# Nanobody design review: a *Haloquadratum walsbyi* integrase

The target is a phage integrase family protein from *Haloquadratum walsbyi*.

Target sequence: MNLQEHEIKDGFKLWLSEQEVTSLLDQAIHPKARIAFGLAARSGLRSHEITEVYPENIVDTDAGSMIRVEHGKGDKFRETPIPPELKTTIETAVEFREQGVNEPVILNTKGNSCSTRTLRNWLTETREKLADRGQDKYWNEMRLICMT

Starting nanobody, numbered sequentially along the chain: QVQLVESGGGLVQTGGSLRLSCAASGRTISDLNMGWFRQAPGKEREFVSSIRKITGRTFYANSVKGRFTISRDNAKNTVYLQMNSLKAEDTAVYYCAAARGYIRDTELEGQYDYWGQGTQVTVSS

All structures and binding outcomes here are computer predictions, not measurements.

## 1. Lys53His

Lys53His, in CDR2, is predicted to weaken binding sharply, so the starting design remains the baseline. Lys53 forms a salt bridge with target Glu91, whereas the variant cannot be placed reliably on the target. Histidine is shorter and mostly uncharged, so it probably cannot maintain that pairing.

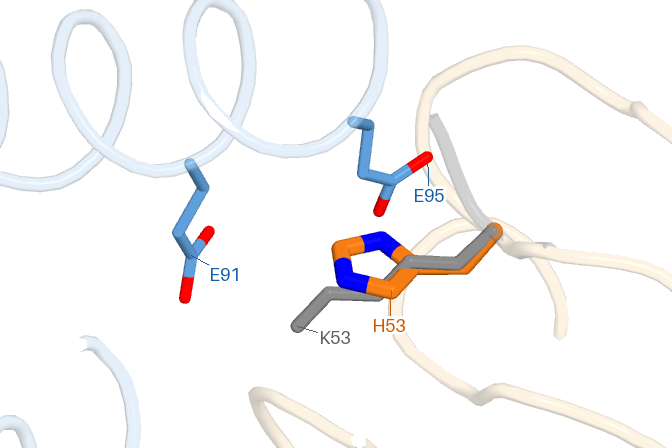
Lys53His near target Glu91 and Glu95, with the old side chain in gray, the new one in orange and target residues in blue. The close-ups each come from a single predicted structure, whose polar contacts are dashed; the text goes by what most predictions agree on, which may be fewer bonds.

## 2. Asn33Asp + Thr55Leu + Arg100Tyr

With Asn33Asp + Thr55Leu + Arg100Tyr, one mutation in each CDR, predicted affinity decreases steeply and the baseline stands. Binder Thr55 hydrogen-bonds to target Glu95 and rests against Phe96, while binder Asn33 and Arg100 only graze target Glu95 and Asp60, respectively. The variant has no dependable pose. Shifting charge toward negative may suit this acidic surface poorly, but no single mutation can be blamed.

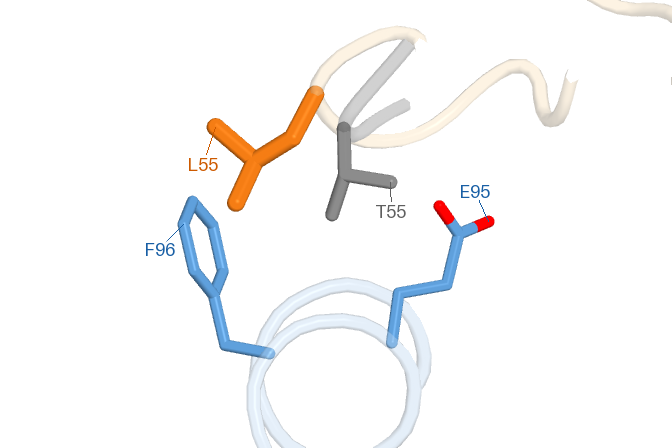
Thr55Leu beside target Glu95 and Phe96.

## 3. Ile54Val

Ile54Val, in CDR2, is predicted to diminish binding greatly and is set aside. Ile54 lies against Glu91, Thr92 and Glu95 on a target helix, with a backbone hydrogen bond to Glu95. Valine is just one carbon smaller, yet no convincing complex emerges. In this background, the extra packing may help seat the loop.

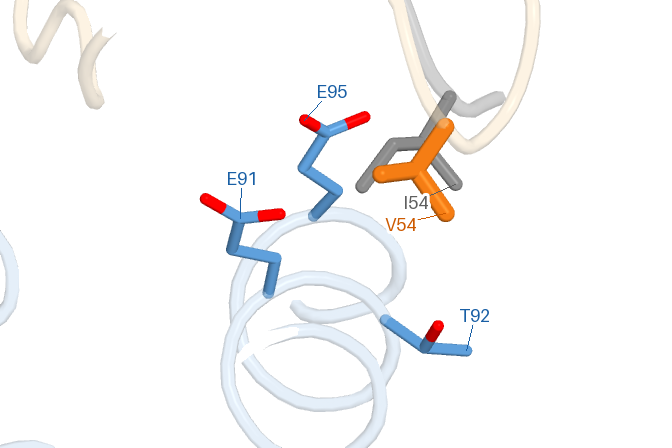
Ile54Val with target Glu91, Thr92 and Glu95.

## 4. Ile54Leu

Ile54Leu causes a large decrease in predicted affinity, leaving the baseline unchanged. Leucine matches isoleucine in size but branches farther from the backbone, and the model finds no reliable arrangement on the target. Hydrophobic bulk alone seems insufficient to preserve the fit against the helix.

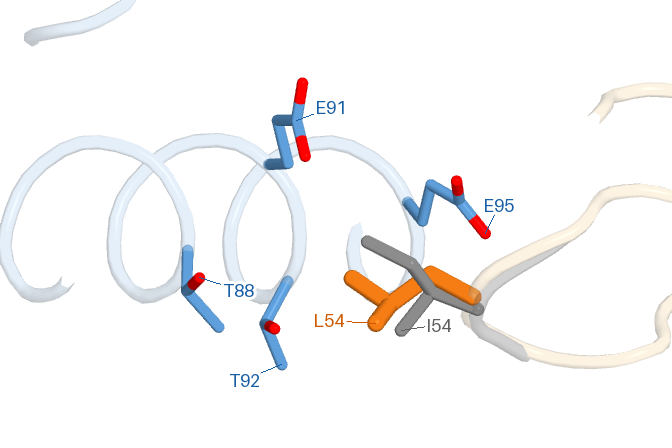
Ile54Leu with target Thr88, Glu91, Thr92 and Glu95.

## 5. Arg52Tyr + Ile54Val + Gln111Arg

Arg52Tyr + Ile54Val + Gln111Arg is predicted to strengthen binding and becomes the baseline. In CDR2, Tyr52 keeps arginine's contact with target Glu95 and also reaches Val101. Binder Val54 gives up target Thr92 but retains the other contacts of isoleucine. Position 111, in CDR3, makes no lasting contact before or after.

Nearby, binder Arg57 gains hydrogen bonds to the target backbone at Glu95 and Arg97. Binder Tyr102 trades target Val94 for Glu91, and binder Arg104 loses its packing against target Val101. Since Ile54Val alone is unfavorable, its companions apparently accommodate it, perhaps by reseating CDR2.

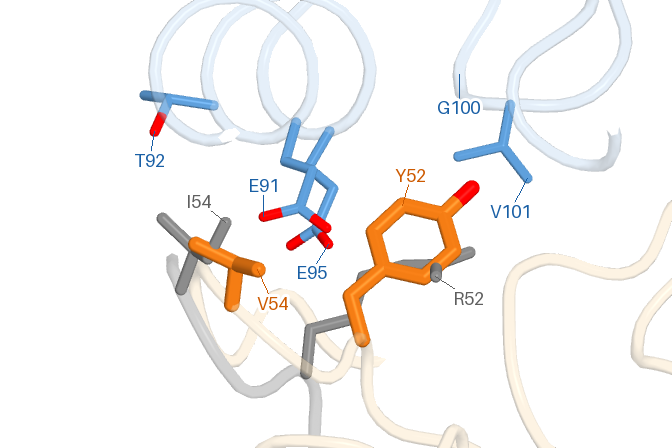
Ile54Val and Arg52Tyr among target Glu91, Thr92, Glu95, Gly100 and Val101.

## 6. Thr55Leu + Arg57Lys + Ile103Val

Predicted affinity is essentially unchanged by Thr55Leu + Arg57Lys + Ile103Val, and the set is not adopted. In CDR2, Leu55 loses threonine's side-chain hydrogen bond to target Glu95, keeps the backbone bond and adds packing against Thr92. Binder Lys57 only brushes the target residues whose backbone arginine engages.

In CDR3, position 103 stays marginal, and a backbone hydrogen bond to target Asn102 passes from binder Asp105 to Arg104. Added packing may offset the lost polar contacts.

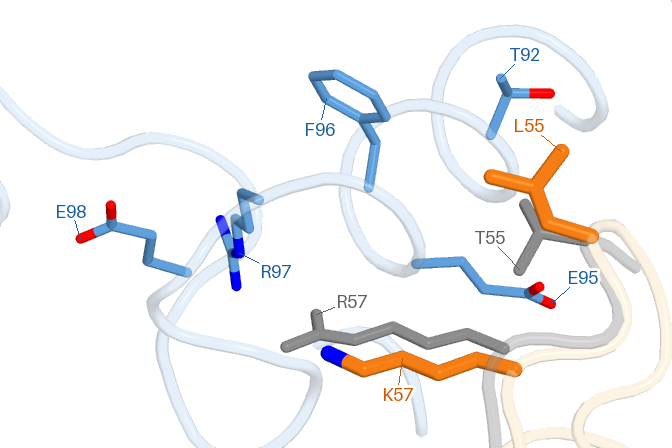
Thr55Leu and Arg57Lys alongside target Thr92, Glu95, Phe96, Arg97 and Glu98.

## 7. Tyr52Val + Arg57Pro + Tyr102Ile

Tyr52Val + Arg57Pro + Tyr102Ile is predicted to weaken binding severely and is dropped. In the baseline, both tyrosines lean on target Glu95, and Tyr102, in CDR3, also hydrogen-bonds to it and contacts target Pro55, Glu91 and Val101. The variant lacks a credible pose, plausibly because it removes both rings along with the side-chain hydrogen bonds of binder Arg57.

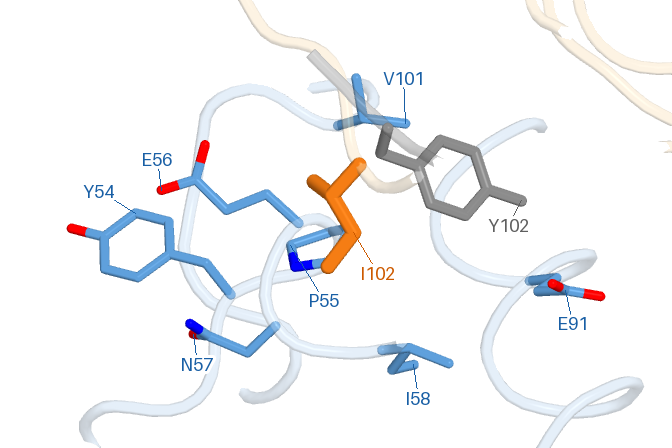
Tyr102Ile amid target Tyr54, Pro55, Glu56, Asn57, Ile58, Glu91 and Val101.

## 8. Glu107Pro

Glu107Pro, in CDR3, is predicted to boost binding and is carried forward. Neither residue touches the target consistently, so contacts do not explain the gain. Proline may stiffen the loop, or removing a negative charge may help near an acidic surface.

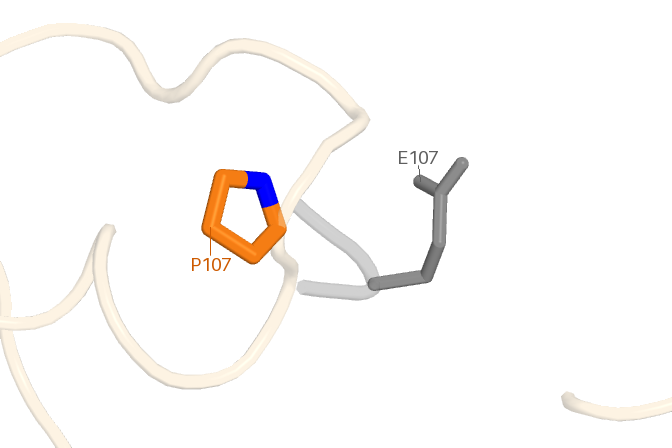
Glu107Pro, with no target residue near enough to show.

## 9. Tyr102Lys + Asp105Leu

For the CDR3 pair Tyr102Lys + Asp105Leu, predicted affinity decreases greatly, and neither is kept. Binder Asp105 lies against target Asn102 and makes a backbone hydrogen bond to it, while binder Tyr102 spans target Pro55, Glu91, Glu95 and Val101. The variant has no well-defined placement. Lysine complements the glutamates in charge but probably cannot replace a broad ring, although Asp105Leu may share the blame.

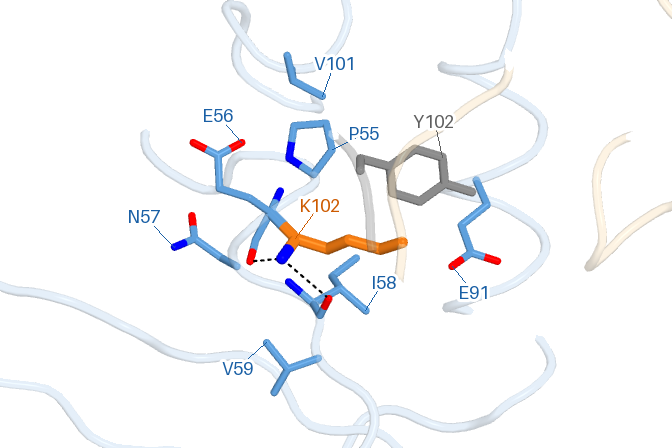
Tyr102Lys with target Pro55, Glu56, Asn57, Ile58, Val59, Glu91 and Val101.

## 10. Ile29Val

With Ile29Val, in CDR1, predicted affinity increases, and the variant becomes the baseline. Position 29 has no persistent target contact with either side chain, but binder Arg57 now packs against target Phe96. The effect is presumably indirect, with the smaller residue letting the loops settle differently.

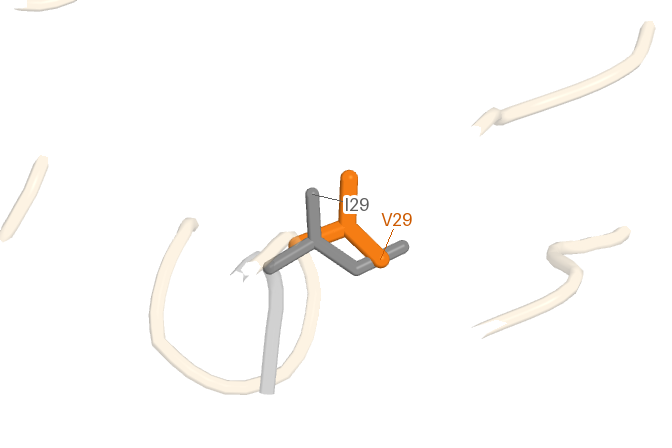
Ile29Val, with no target residue within drawing range.

## 11. Tyr102Asp

Tyr102Asp is predicted to diminish binding drastically, so tyrosine stays. No trustworthy complex is obtained, and here the loss traces to position 102 alone. Aspartate probably forfeits the ring's packing against target Pro55 and Val101 while bringing a negative charge toward Glu91 and Glu95.

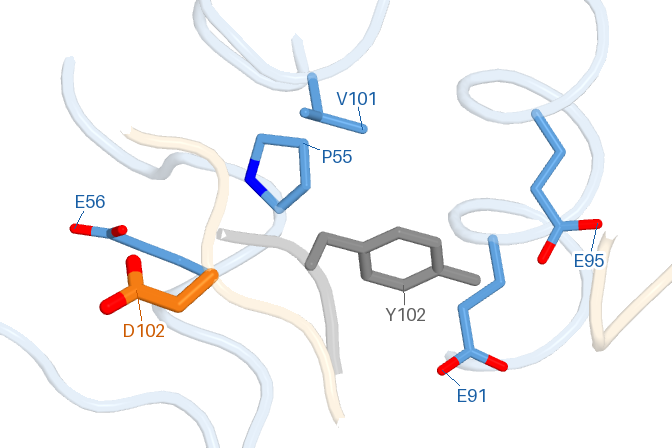
Tyr102Asp among target Pro55, Glu56, Glu91, Glu95 and Val101.

## 12. Tyr52Arg + Arg111Lys

Tyr52Arg + Arg111Lys is predicted to weaken binding substantially, and the baseline holds. Binder Arg52 still meets target Glu95, while Lys111 loses arginine's glancing contact with target Val101 and Asn102.

Elsewhere, binder Thr55 leaves target Thr92, and binder Arg57 loses its hydrogen bonds to the target backbone at Glu95 and Phe96. A new backbone hydrogen bond from binder Arg104 to target Asn102 does not compensate. Tyr52 may help position its CDR2 neighbors, though its effect is not isolated.

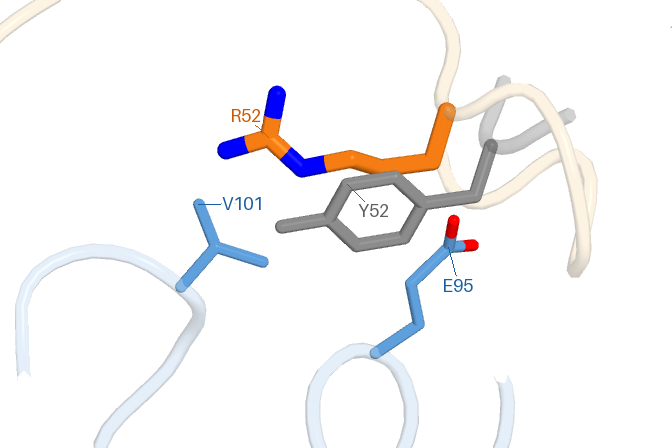
Tyr52Arg next to target Glu95 and Val101.

## 13. Gly56Ala + Thr106Val

Gly56Ala + Thr106Val is predicted to boost binding, and both mutations join the baseline. In CDR2, Ala56 skims target Glu95 just as glycine does, and position 106 in CDR3 has no regular contact either way. The contacts offer no explanation. Alanine could restrict loop flexibility, but either mutation might be responsible.

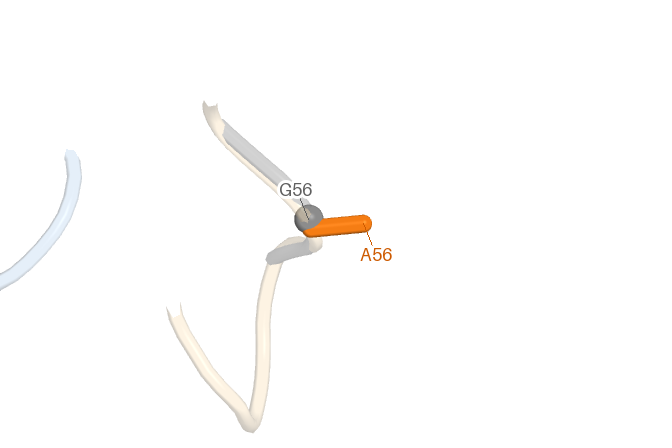
Gly56Ala, with no target residue close enough to appear.

## 14. Tyr52Arg + Thr55Ser

Under Tyr52Arg + Thr55Ser, predicted affinity decreases sharply, and the pair is discarded. Binder Ser55 preserves the hydrogen bonds to target Glu95 but, lacking threonine's methyl group, no longer packs against Thr92. Binder Arg52 contacts target Glu95 and Val101, and binder Arg111 gains a salt bridge with target Glu56, so added contacts need not mean improvement. Both variants that restore Arg52 fare badly and lose the contact with target Thr92, which suggests a preference for tyrosine without proving it.

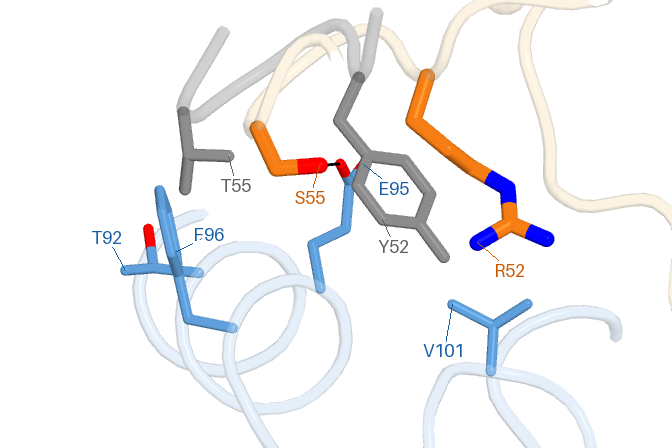
Thr55Ser and Tyr52Arg with target Thr92, Glu95, Phe96 and Val101.

## 15. Arg27Lys

Arg27Lys, in CDR1, is predicted to diminish binding greatly and is not retained. Arg27 forms a salt bridge with target Asp60, which lysine scarcely reaches. Binder Arg57 also loses its packing against target Phe96, and binder Arg104 its backbone hydrogen bond to target Glu56, although binder Arg111 gains a salt bridge there. Since charge is conserved, arginine's reach and broad guanidinium group probably matter.

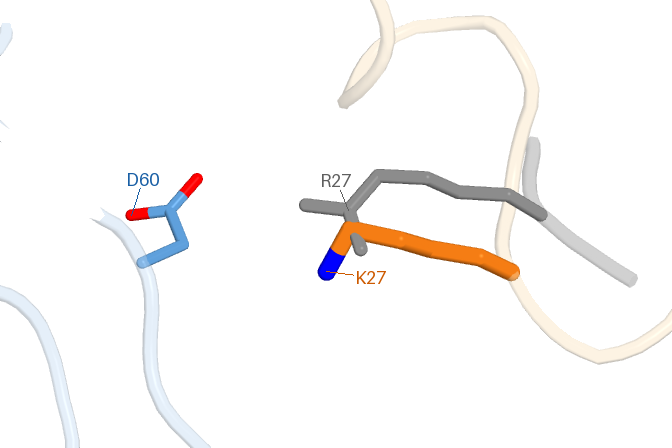
Arg27Lys opposite target Asp60.

## 16. Tyr52Val + Lys53Val + Tyr102Phe

Tyr52Val + Lys53Val + Tyr102Phe brings a steep decrease in predicted affinity, so the baseline is kept. The variant finds no secure pose. It removes the Tyr52 ring that rests on target Glu95, the Lys53 charge that pairs with target Glu91, and the hydroxyl of binder Tyr102. Whether phenylalanine alone would be tolerated remains open.

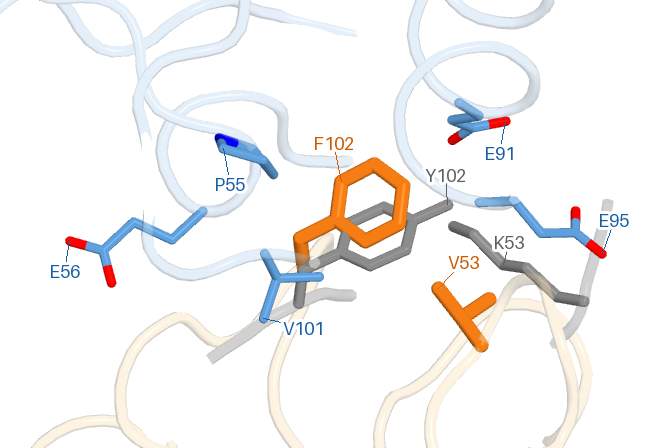
Tyr102Phe and Lys53Val near target Pro55, Glu56, Glu91, Glu95 and Val101.

## 17. Arg57Ser + Tyr102Ile

Arg57Ser + Tyr102Ile is predicted to weaken binding severely and is rejected. Binder Arg57 hydrogen-bonds to the target backbone at Glu95, Phe96 and Arg97, a stretch that serine is probably too short to span. Isoleucine offers neither the flat ring nor the hydroxyl of binder Tyr102. With no reliable complex to inspect, these explanations remain inferences.

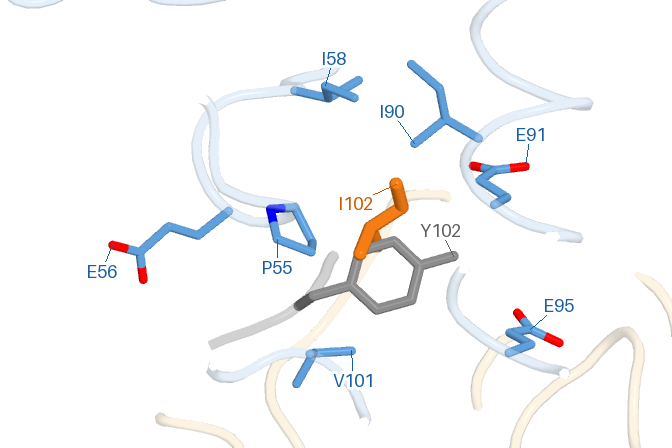
Tyr102Ile amid target Pro55, Glu56, Ile58, Ile90, Glu91, Glu95 and Val101.

## The resulting design

The best design is variant 13, which carries Ile29Val + Arg52Tyr + Ile54Val + Gly56Ala + Thr106Val + Glu107Pro + Gln111Arg. It is predicted to bind far more strongly than the starting nanobody, and its interface is modelled with confidence.

Final sequence: QVQLVESGGGLVQTGGSLRLSCAASGRTVSDLNMGWFRQAPGKEREFVSSIYKVTARTFYANSVKGRFTISRDNAKNTVYLQMNSLKAEDTAVYYCAAARGYIRDVPLEGRYDYWGQGTQVTVSS

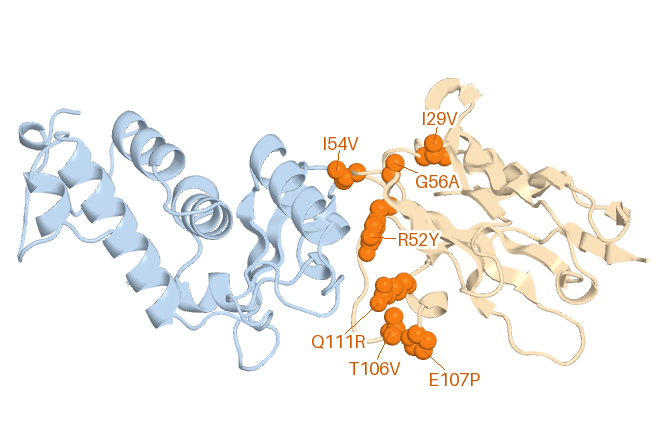
The whole final complex, with the target in pale blue, the binder in pale orange and side chains that differ from the start as orange spheres.

## What this target wants from a binder

The predictions favor a binder that packs closely around target Glu95 and meets the surrounding acidic residues with long, positive side chains. Binder Arg27, Lys53 and Arg104 pair with target Asp60, Glu91 and Glu56, respectively. Single mutations support keeping Arg27 and Lys53, while the case for Arg104 rests on contacts alone.

In CDR2, the favored arrangement has tyrosine at 52, a beta-branched hydrophobic residue at 54, threonine at 55 for packing and hydrogen bonding, and arginine at 57 to engage the target backbone. Val54 is favored only in designs that also carry Tyr52 and Arg111. Leu55 and Lys57 are tolerated in one combination, without gain.

In CDR3, the predictions favor Tyr102, whose ring spans the target's Pro55, Glu91, Glu95 and Val101, while binder Asp105 adds a backbone hydrogen bond to target Asn102. Every variant replacing Tyr102 fares far worse, though only aspartate is tested alone.

The predictions argue against removing either interface tyrosine, shortening the basic side chains at 27 and 53, or assuming that a conservative swap at a contact is safe. They favor preserving this core and adjusting the loop residues around it, as with Val29, Pro107 and the Ala56 and Val106 pair.